Student: The target is the ferredoxin subunit of nitrite reductase and ring-hydroxylating dioxygenase, from Gammaproteobacteria.

Target sequence: MQPPYVAVANAEDLEPGRFLKVEAEGRAFLIAMIGDDFYAVEDLCSHEDYPLSYGCLDGDRIKCSLHGSRFSLKTGEPLDEPADQPIATFAVVIDEGQIWIDPSRAMNAAD

Starting minibinder sequence: PPPPSPELFEKFAEAVKKYEEGPEMIENFLINQGYTDEEIEEVMSQKSLDEMIEVLRRLYKEKAAQ

Co-folded model of the target and the binder:
């Protein structure tokens, strides 16, 4: 993969229905595999300064363990109060058995 | 990855008590914090969430002291 993509993990370390916590550019990210699809979000609940990786998956959503708010992994949108702001989503590519993310820009930053 | 601060860890330990998924959240934490398979089994084999948290707290203190 070419810049700005960076390799963050081996694809074989992630199974469907699971997620990994990884780091890139001094920031933490959560990489989830749902079916055959991969999603990347910043490892930070938008409601509180708290890692989303302390939570659990609920289908294609990540549930924060602090307040129970769920976020769409595809869009970053909050689905339950008290969260009312999206989480940042990032482009992810599988190439040559590795997971690559583009940490330079959130895909949903247009708002 | 470095272990969470004591404040963050205790916030996590209290938070997981609120959810049926609490044990799953603990397992995810252990895996992503790099605990060994033996350490994970010690926590996850406990009969109750409170016992899981007790073992987790001990392991956290040991890892944070390194």

Tutor: All structures and effects on binding here are predicted by a model, with nothing measured in an assay.

Student: With A15F, E24D and N28T, does the binder still hold onto the target as well as before?

Tutor: No, it is predicted to hold on far less well. In the binder's second helix, T28 loses asparagine's hydrogen bonds to the target's R18 and G55 backbone, and the shorter D24 only grazes target C56. In the first helix, F15 reaches more target surface, but neighboring K11 and K18 lose their contacts. Any of these changes could contribute, and the starting design remains the baseline.

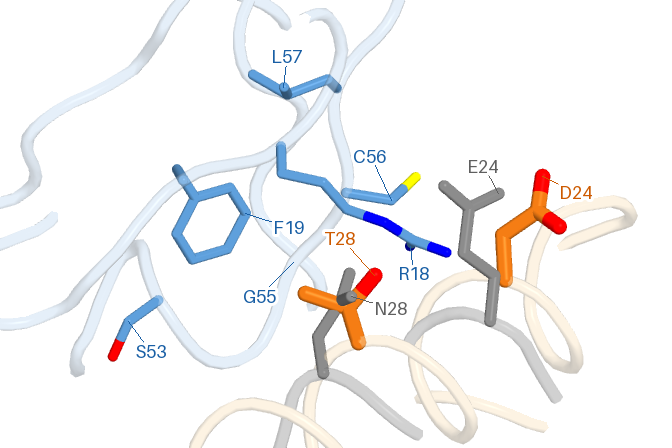
N28T and E24D near target R18, F19, G55 and C56, with old side chains gray, new ones orange and target residues blue. The close-ups each come from a single predicted structure, whose polar contacts are dashed; the text counts only contacts that most of the models share.

Student: Would P4V help or hurt the interaction with the target?

Tutor: Neither, really, in the prediction. Proline and valine both just brush target Y54 from the binder's opening loop, so little seems to be at stake. The baseline keeps P4.

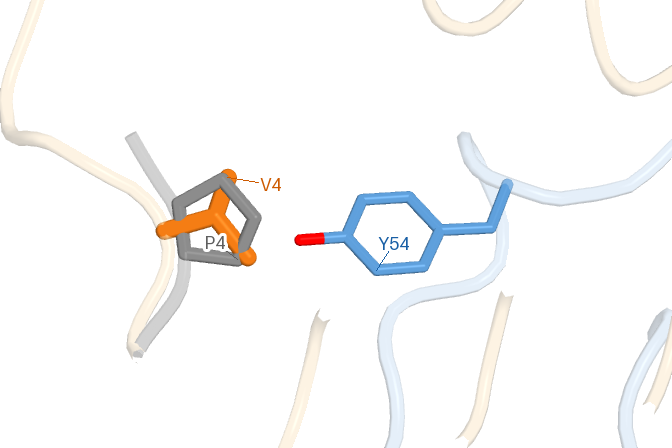
P4V beside target Y54.

Student: Do P4D, F12Y and Y19F compromise recognition of the target?

Tutor: No, predicted recognition is essentially unaffected. Without its hydroxyl, binder residue 19, in the loop between helices, still lies against target K63, S65 and G68, though its hydrogen bonds to the backbone go. Y12 adds contact with target Y50, and D4 stays peripheral. Gains may offset losses, and nothing is carried forward.

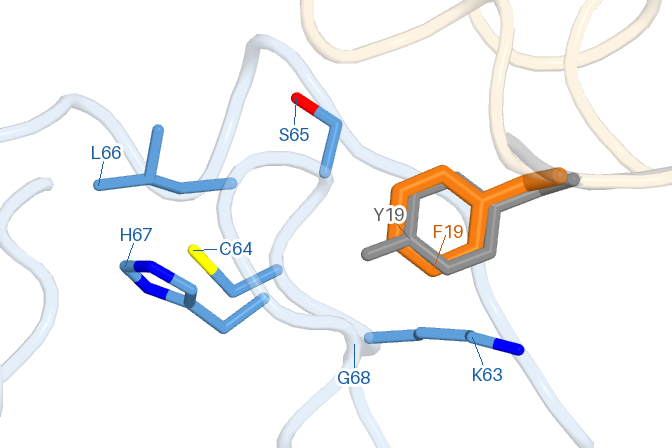
Y19F beside target K63, S65, H67 and G68.

Student: Is the variant with L8F, Y19F and E21K a gain, a loss or neutral for binding?

Tutor: A large predicted loss. E21K replaces the binder's salt bridge to target K63 with a like charge. The bulkier F8 touches target D49 and Y50 but gives up P51 and Y54. Since Y19F was tolerated in other company, these two changes are the likelier causes.

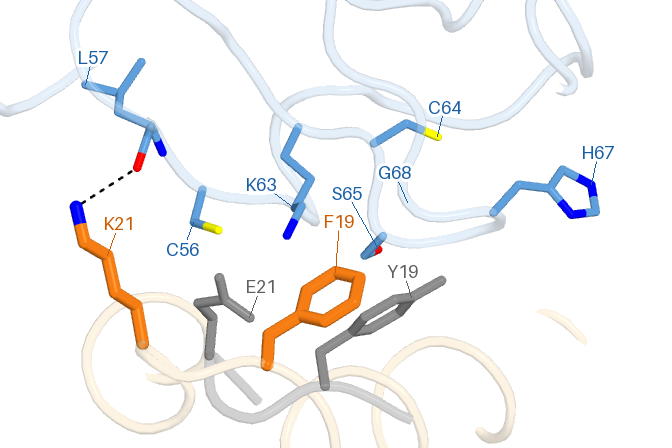
Y19F and E21K near target C56, L57, K63 and S65.

Student: With L8I, K18R and N32D, does the binder hold on as well as the baseline?

Tutor: No, it is predicted to do far worse, and the model cannot place it reliably. In the baseline, L8 meets target Y50, P51 and Y54, while K18 and N32 hydrogen-bond to the backbone of target L66 and K21, respectively. Without trustworthy new contacts, the cause stays open.

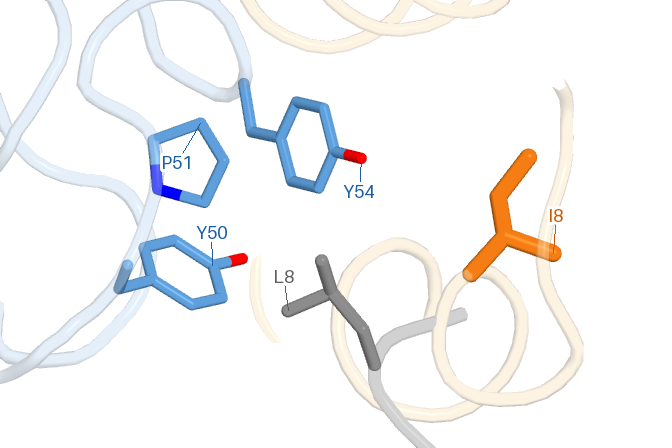
L8I laid onto the earlier design's pose, near target Y50, P51 and Y54.

Student: Would F12N, A15Y and M25I help or hurt?

Tutor: They are predicted to hurt badly, again leaving the binding position uncertain. Binder F12 normally rests against target Y54, A15 against L66, and M25 across G55, C56, K63 and S65. Losing an aromatic ring, adding bulk and replacing flexible methionine with a branched side chain could each spoil that fit.

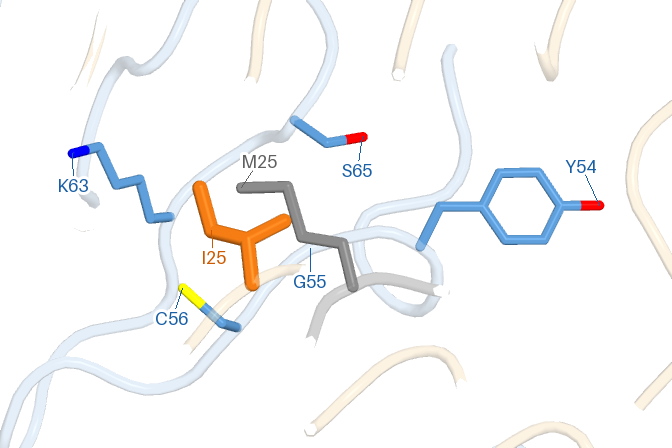
M25I near target G55, C56, K63 and S65.

Student: Do P1Q and Q33N compromise recognition?

Tutor: No, predicted recognition improves. Neither original residue touches the target steadily, whereas Q1 grazes target K21 and E23, and N33 grazes K21 and Y54. Such faint contacts don't explain the gain, especially as binder K11 loses its own. Both changes enter the baseline.

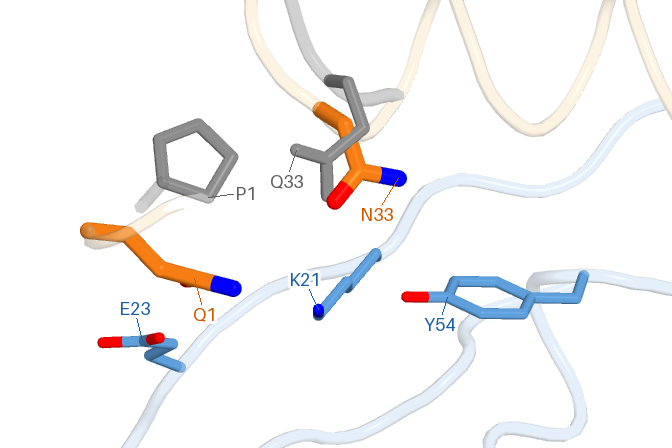
P1Q and Q33N near target K21, E23 and Y54.

Student: How would you label A15Q with Y19I: gain, loss or neutral?

Tutor: A predicted loss. Q15 settles against target L66, but I19 loses tyrosine's contact with target K63 and its hydrogen bonds to the backbone of S65 and G68. A broad ring may cover this surface better than a short, branched side chain, though Q15 could share the blame.

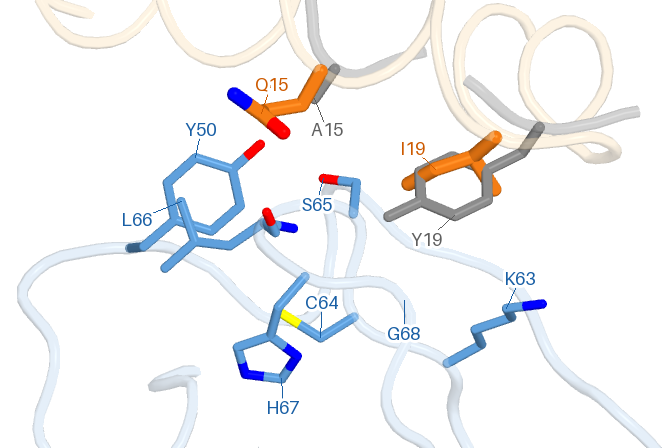
Y19I and A15Q near target K63, S65, L66 and G68.

Student: Does the F12L variant still hold onto the target as well?

Tutor: Yes, about as well, the model predicts. Leucine meets target Y54 just as phenylalanine does, suggesting that a hydrophobic side chain suffices without being aromatic. The baseline keeps F12.

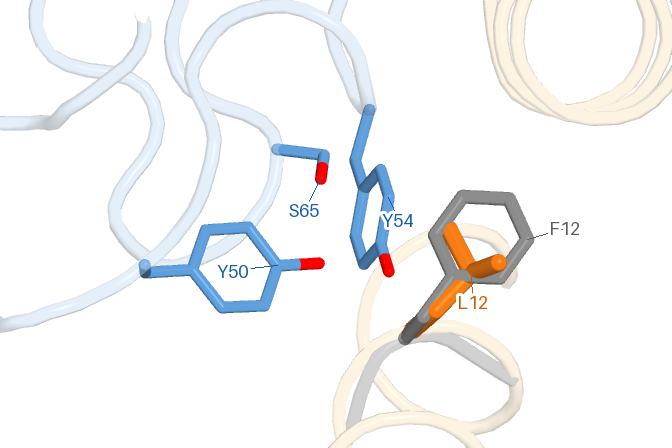
F12L near target Y50, Y54 and S65.

Student: Would E21D and E27L help or hurt?

Tutor: Hurt, according to the prediction. Binder D21 keeps both the salt bridge to target K63 and the contact with C56, while L27 loses only a glancing touch with target R18. The contacts offer little explanation, and preserving a salt bridge evidently guarantees nothing.

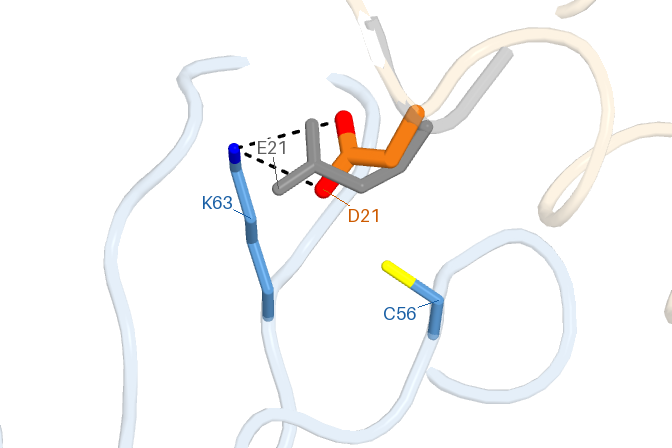
E21D beside target C56 and K63.

Student: Do Y19Q, E21I and E27V compromise recognition?

Tutor: Yes, predicted recognition is severely compromised, with no dependable binding position. The binder's connecting loop gives up both the ring and the acid that meet target K63, and position 27 loses its charge near R18. Stripping that loop is a plausible cause, but no change is isolated.

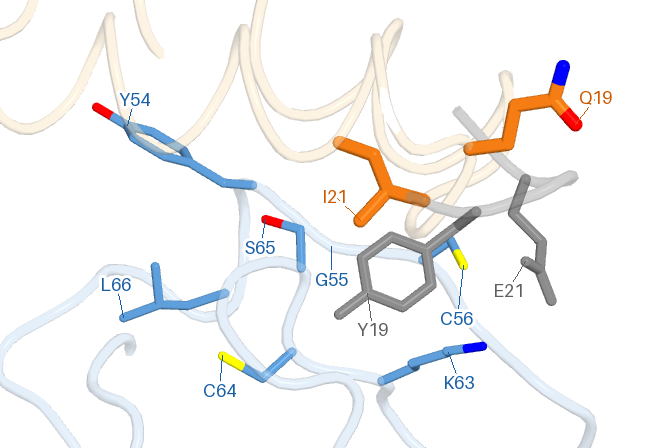
Y19Q and E21I laid onto the earlier design's pose, near target C56, K63 and S65.

Student: Is P4Y with M25K a gain, a loss or neutral?

Tutor: A large predicted loss, and the model finds no convincing arrangement for the pair of proteins. Lysine puts a positive charge where binder M25 nestles against target G55, C56 and S65, close to K63. Position 4 has tolerated other changes, so I suspect M25K, although a bulky Y4 may also interfere.

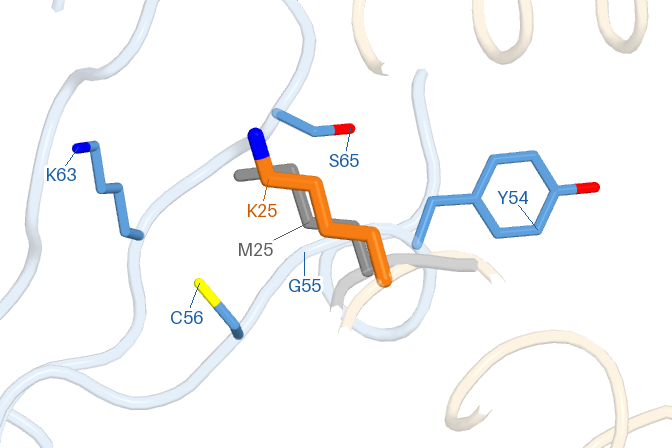
M25K near target G55, C56, K63 and S65.

Student: With N32V, does the binder hold on as well as before?

Tutor: Yes, and it is predicted to hold on even better. In the second helix, asparagine touches target L20 and K21 and hydrogen-bonds to the K21 backbone. Valine gives up that bond and sits against K21, S53 and Y54. A small nonpolar group probably suits the tyrosine ring and lysine's hydrocarbon stem. This change earns the credit alone and joins the baseline.

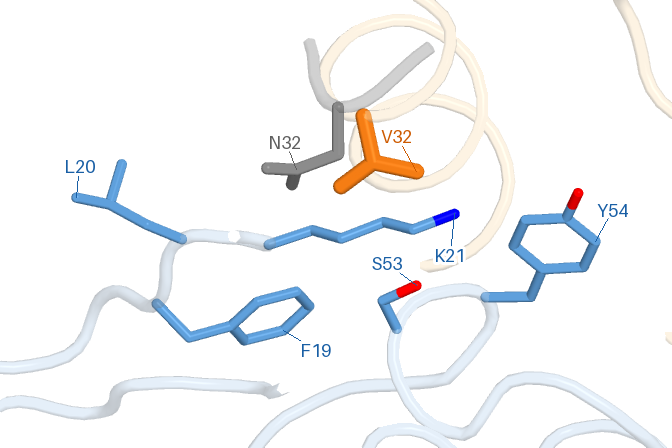
N32V near target L20, K21, S53 and Y54.

Student: Would F12Y, K18V and F29Y help or hurt?

Tutor: They are predicted to hurt a great deal. Binder V18 loses lysine's hydrogen bond to the target's L66 backbone. Both new tyrosines keep contact with target Y54, and Y12 adds Y50. F12Y was tolerated in an earlier combination, so suspicion falls on valine's poor fit to helices or the added hydroxyl at 29. The contacts don't settle it.

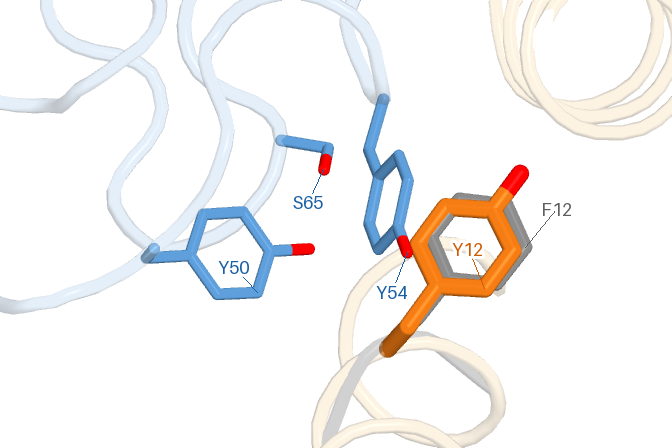
F12Y near target Y50, Y54 and S65.

Student: Do E21V, E24L and F29Q compromise recognition?

Tutor: Yes, severely, in the prediction. Binder V21 and L24 still touch target C56, but the salt bridge to K63 is gone. Q29 gains a hydrogen bond to the target's S53 backbone, while binder V32 loses contact with S53 and Y54. A polar residue at 29 may unsettle the hydrophobic cluster around Y54, though removing both acids could matter too.

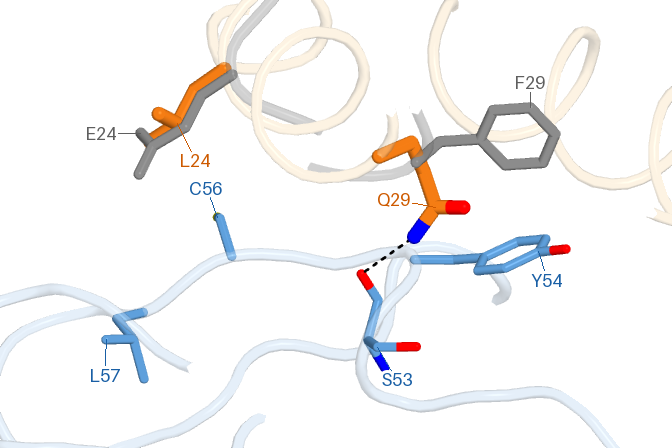
F29Q and E24L near target S53, Y54 and C56.

Student: What label does E24D with M25Q get: gain, loss or neutral?

Tutor: Loss, and the model makes it a large one. Binder D24 again scarcely reaches target C56. Q25 keeps most of methionine's neighbors but loses target K63 and brings a polar amide into the middle of the interface. Both changes are suspects, since each position has been altered only in variants that fared badly.

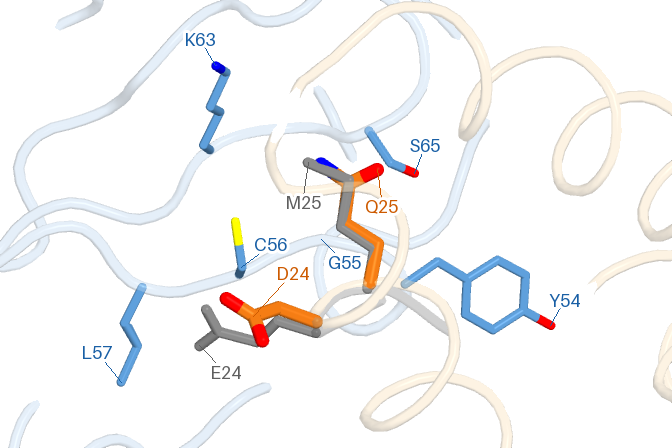
M25Q and E24D near target G55, C56, K63 and S65.

Student: With K18E and E21Q, does the binder still hold on as well?

Tutor: Yes, predicted binding is about the same. Binder E18 loses the hydrogen bond to target L66, and Q21 loses the salt bridge to K63 while still touching C56. Neither bond appears essential, so their loss alone is unlikely to explain the earlier setbacks. Glutamine may work because it preserves glutamate's length and polarity. The baseline is unchanged.

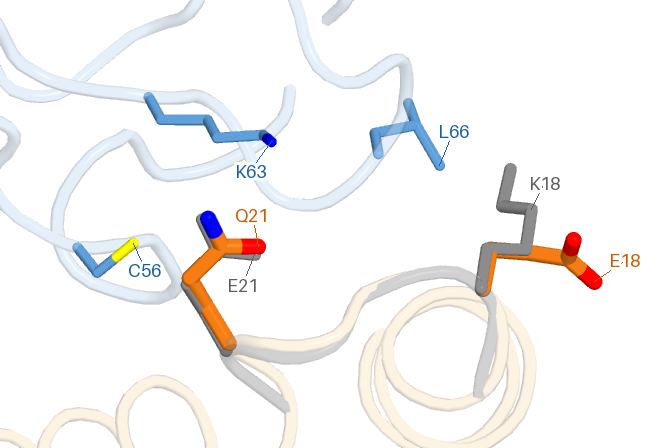
E21Q and K18E near target C56, K63 and L66.

Student: Would P6E, L8V and A15H help or hurt?

Tutor: They are predicted to help. In the first helix, the smaller V8 keeps only target Y50 of leucine's partners, H15 touches L66 as alanine did, and position 6 remains out of contact. Meanwhile, binder P4 settles against target Y54, and K11 regains Y50 and L66. The helix may sit more favorably, but no single change can claim the gain. All are carried forward.

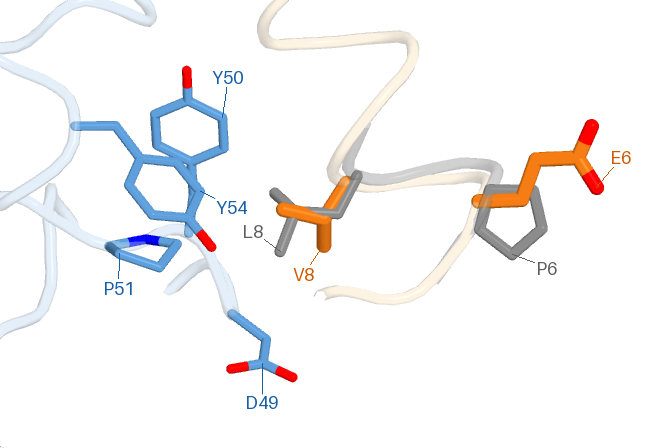
L8V and P6E, with target D49, Y50, P51 and Y54.

Student: Which design is best overall?

Tutor: The one combining P1Q, P6E, L8V, A15H, N32V and Q33N. It is predicted to bind far better than the starting design, with a confidently modelled interface.

Its sequence is: QPPPSEEVFEKFAEHVKKYEEGPEMIENFLIVNGYTDEEIEEVMSQKSLDEMIEVLRRLYKEKAAQ

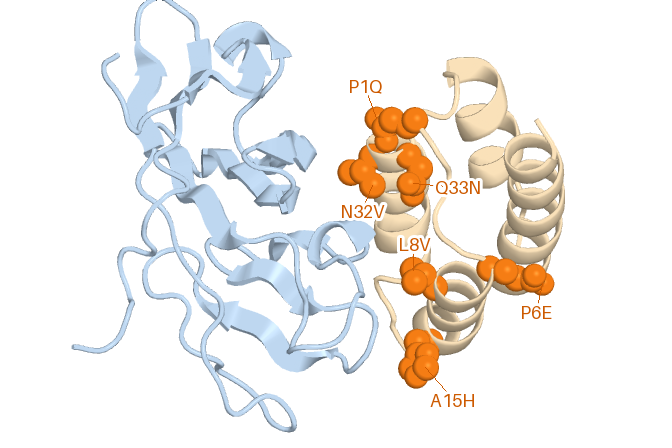
The whole final complex, with the target pale blue, the binder pale orange and side chains that differ from the start as orange spheres.

Student: So what does this target want from a binder?

Tutor: The predictions favor hydrophobic cover for target Y54, supplied by binder F12, F29 and V32, with P4 alongside and N33 adding a hydrogen bond. Leucine also serves at 12, and valine's advantage over asparagine at 32 is the clearest single lesson. Binder V8, K11 and H15 cover the neighboring patch of target Y50 and L66.

Along target G55, C56, K63, S65 and G68, they favor methionine at binder position 25, an aromatic ring at 19, and glutamate or glutamine at 21. E24 against target C56 and N28, hydrogen-bonded to the G55 backbone, are also worth keeping.

The predictions argue against replacing M25, adding polarity at 29, putting phenylalanine at 8 or 15, and placing a positive charge beside target K63. Those warnings come from combined changes, so they are tentative. Overall, the predictions favor a close fit around target Y54 and C56 over preserving every hydrogen bond or salt bridge.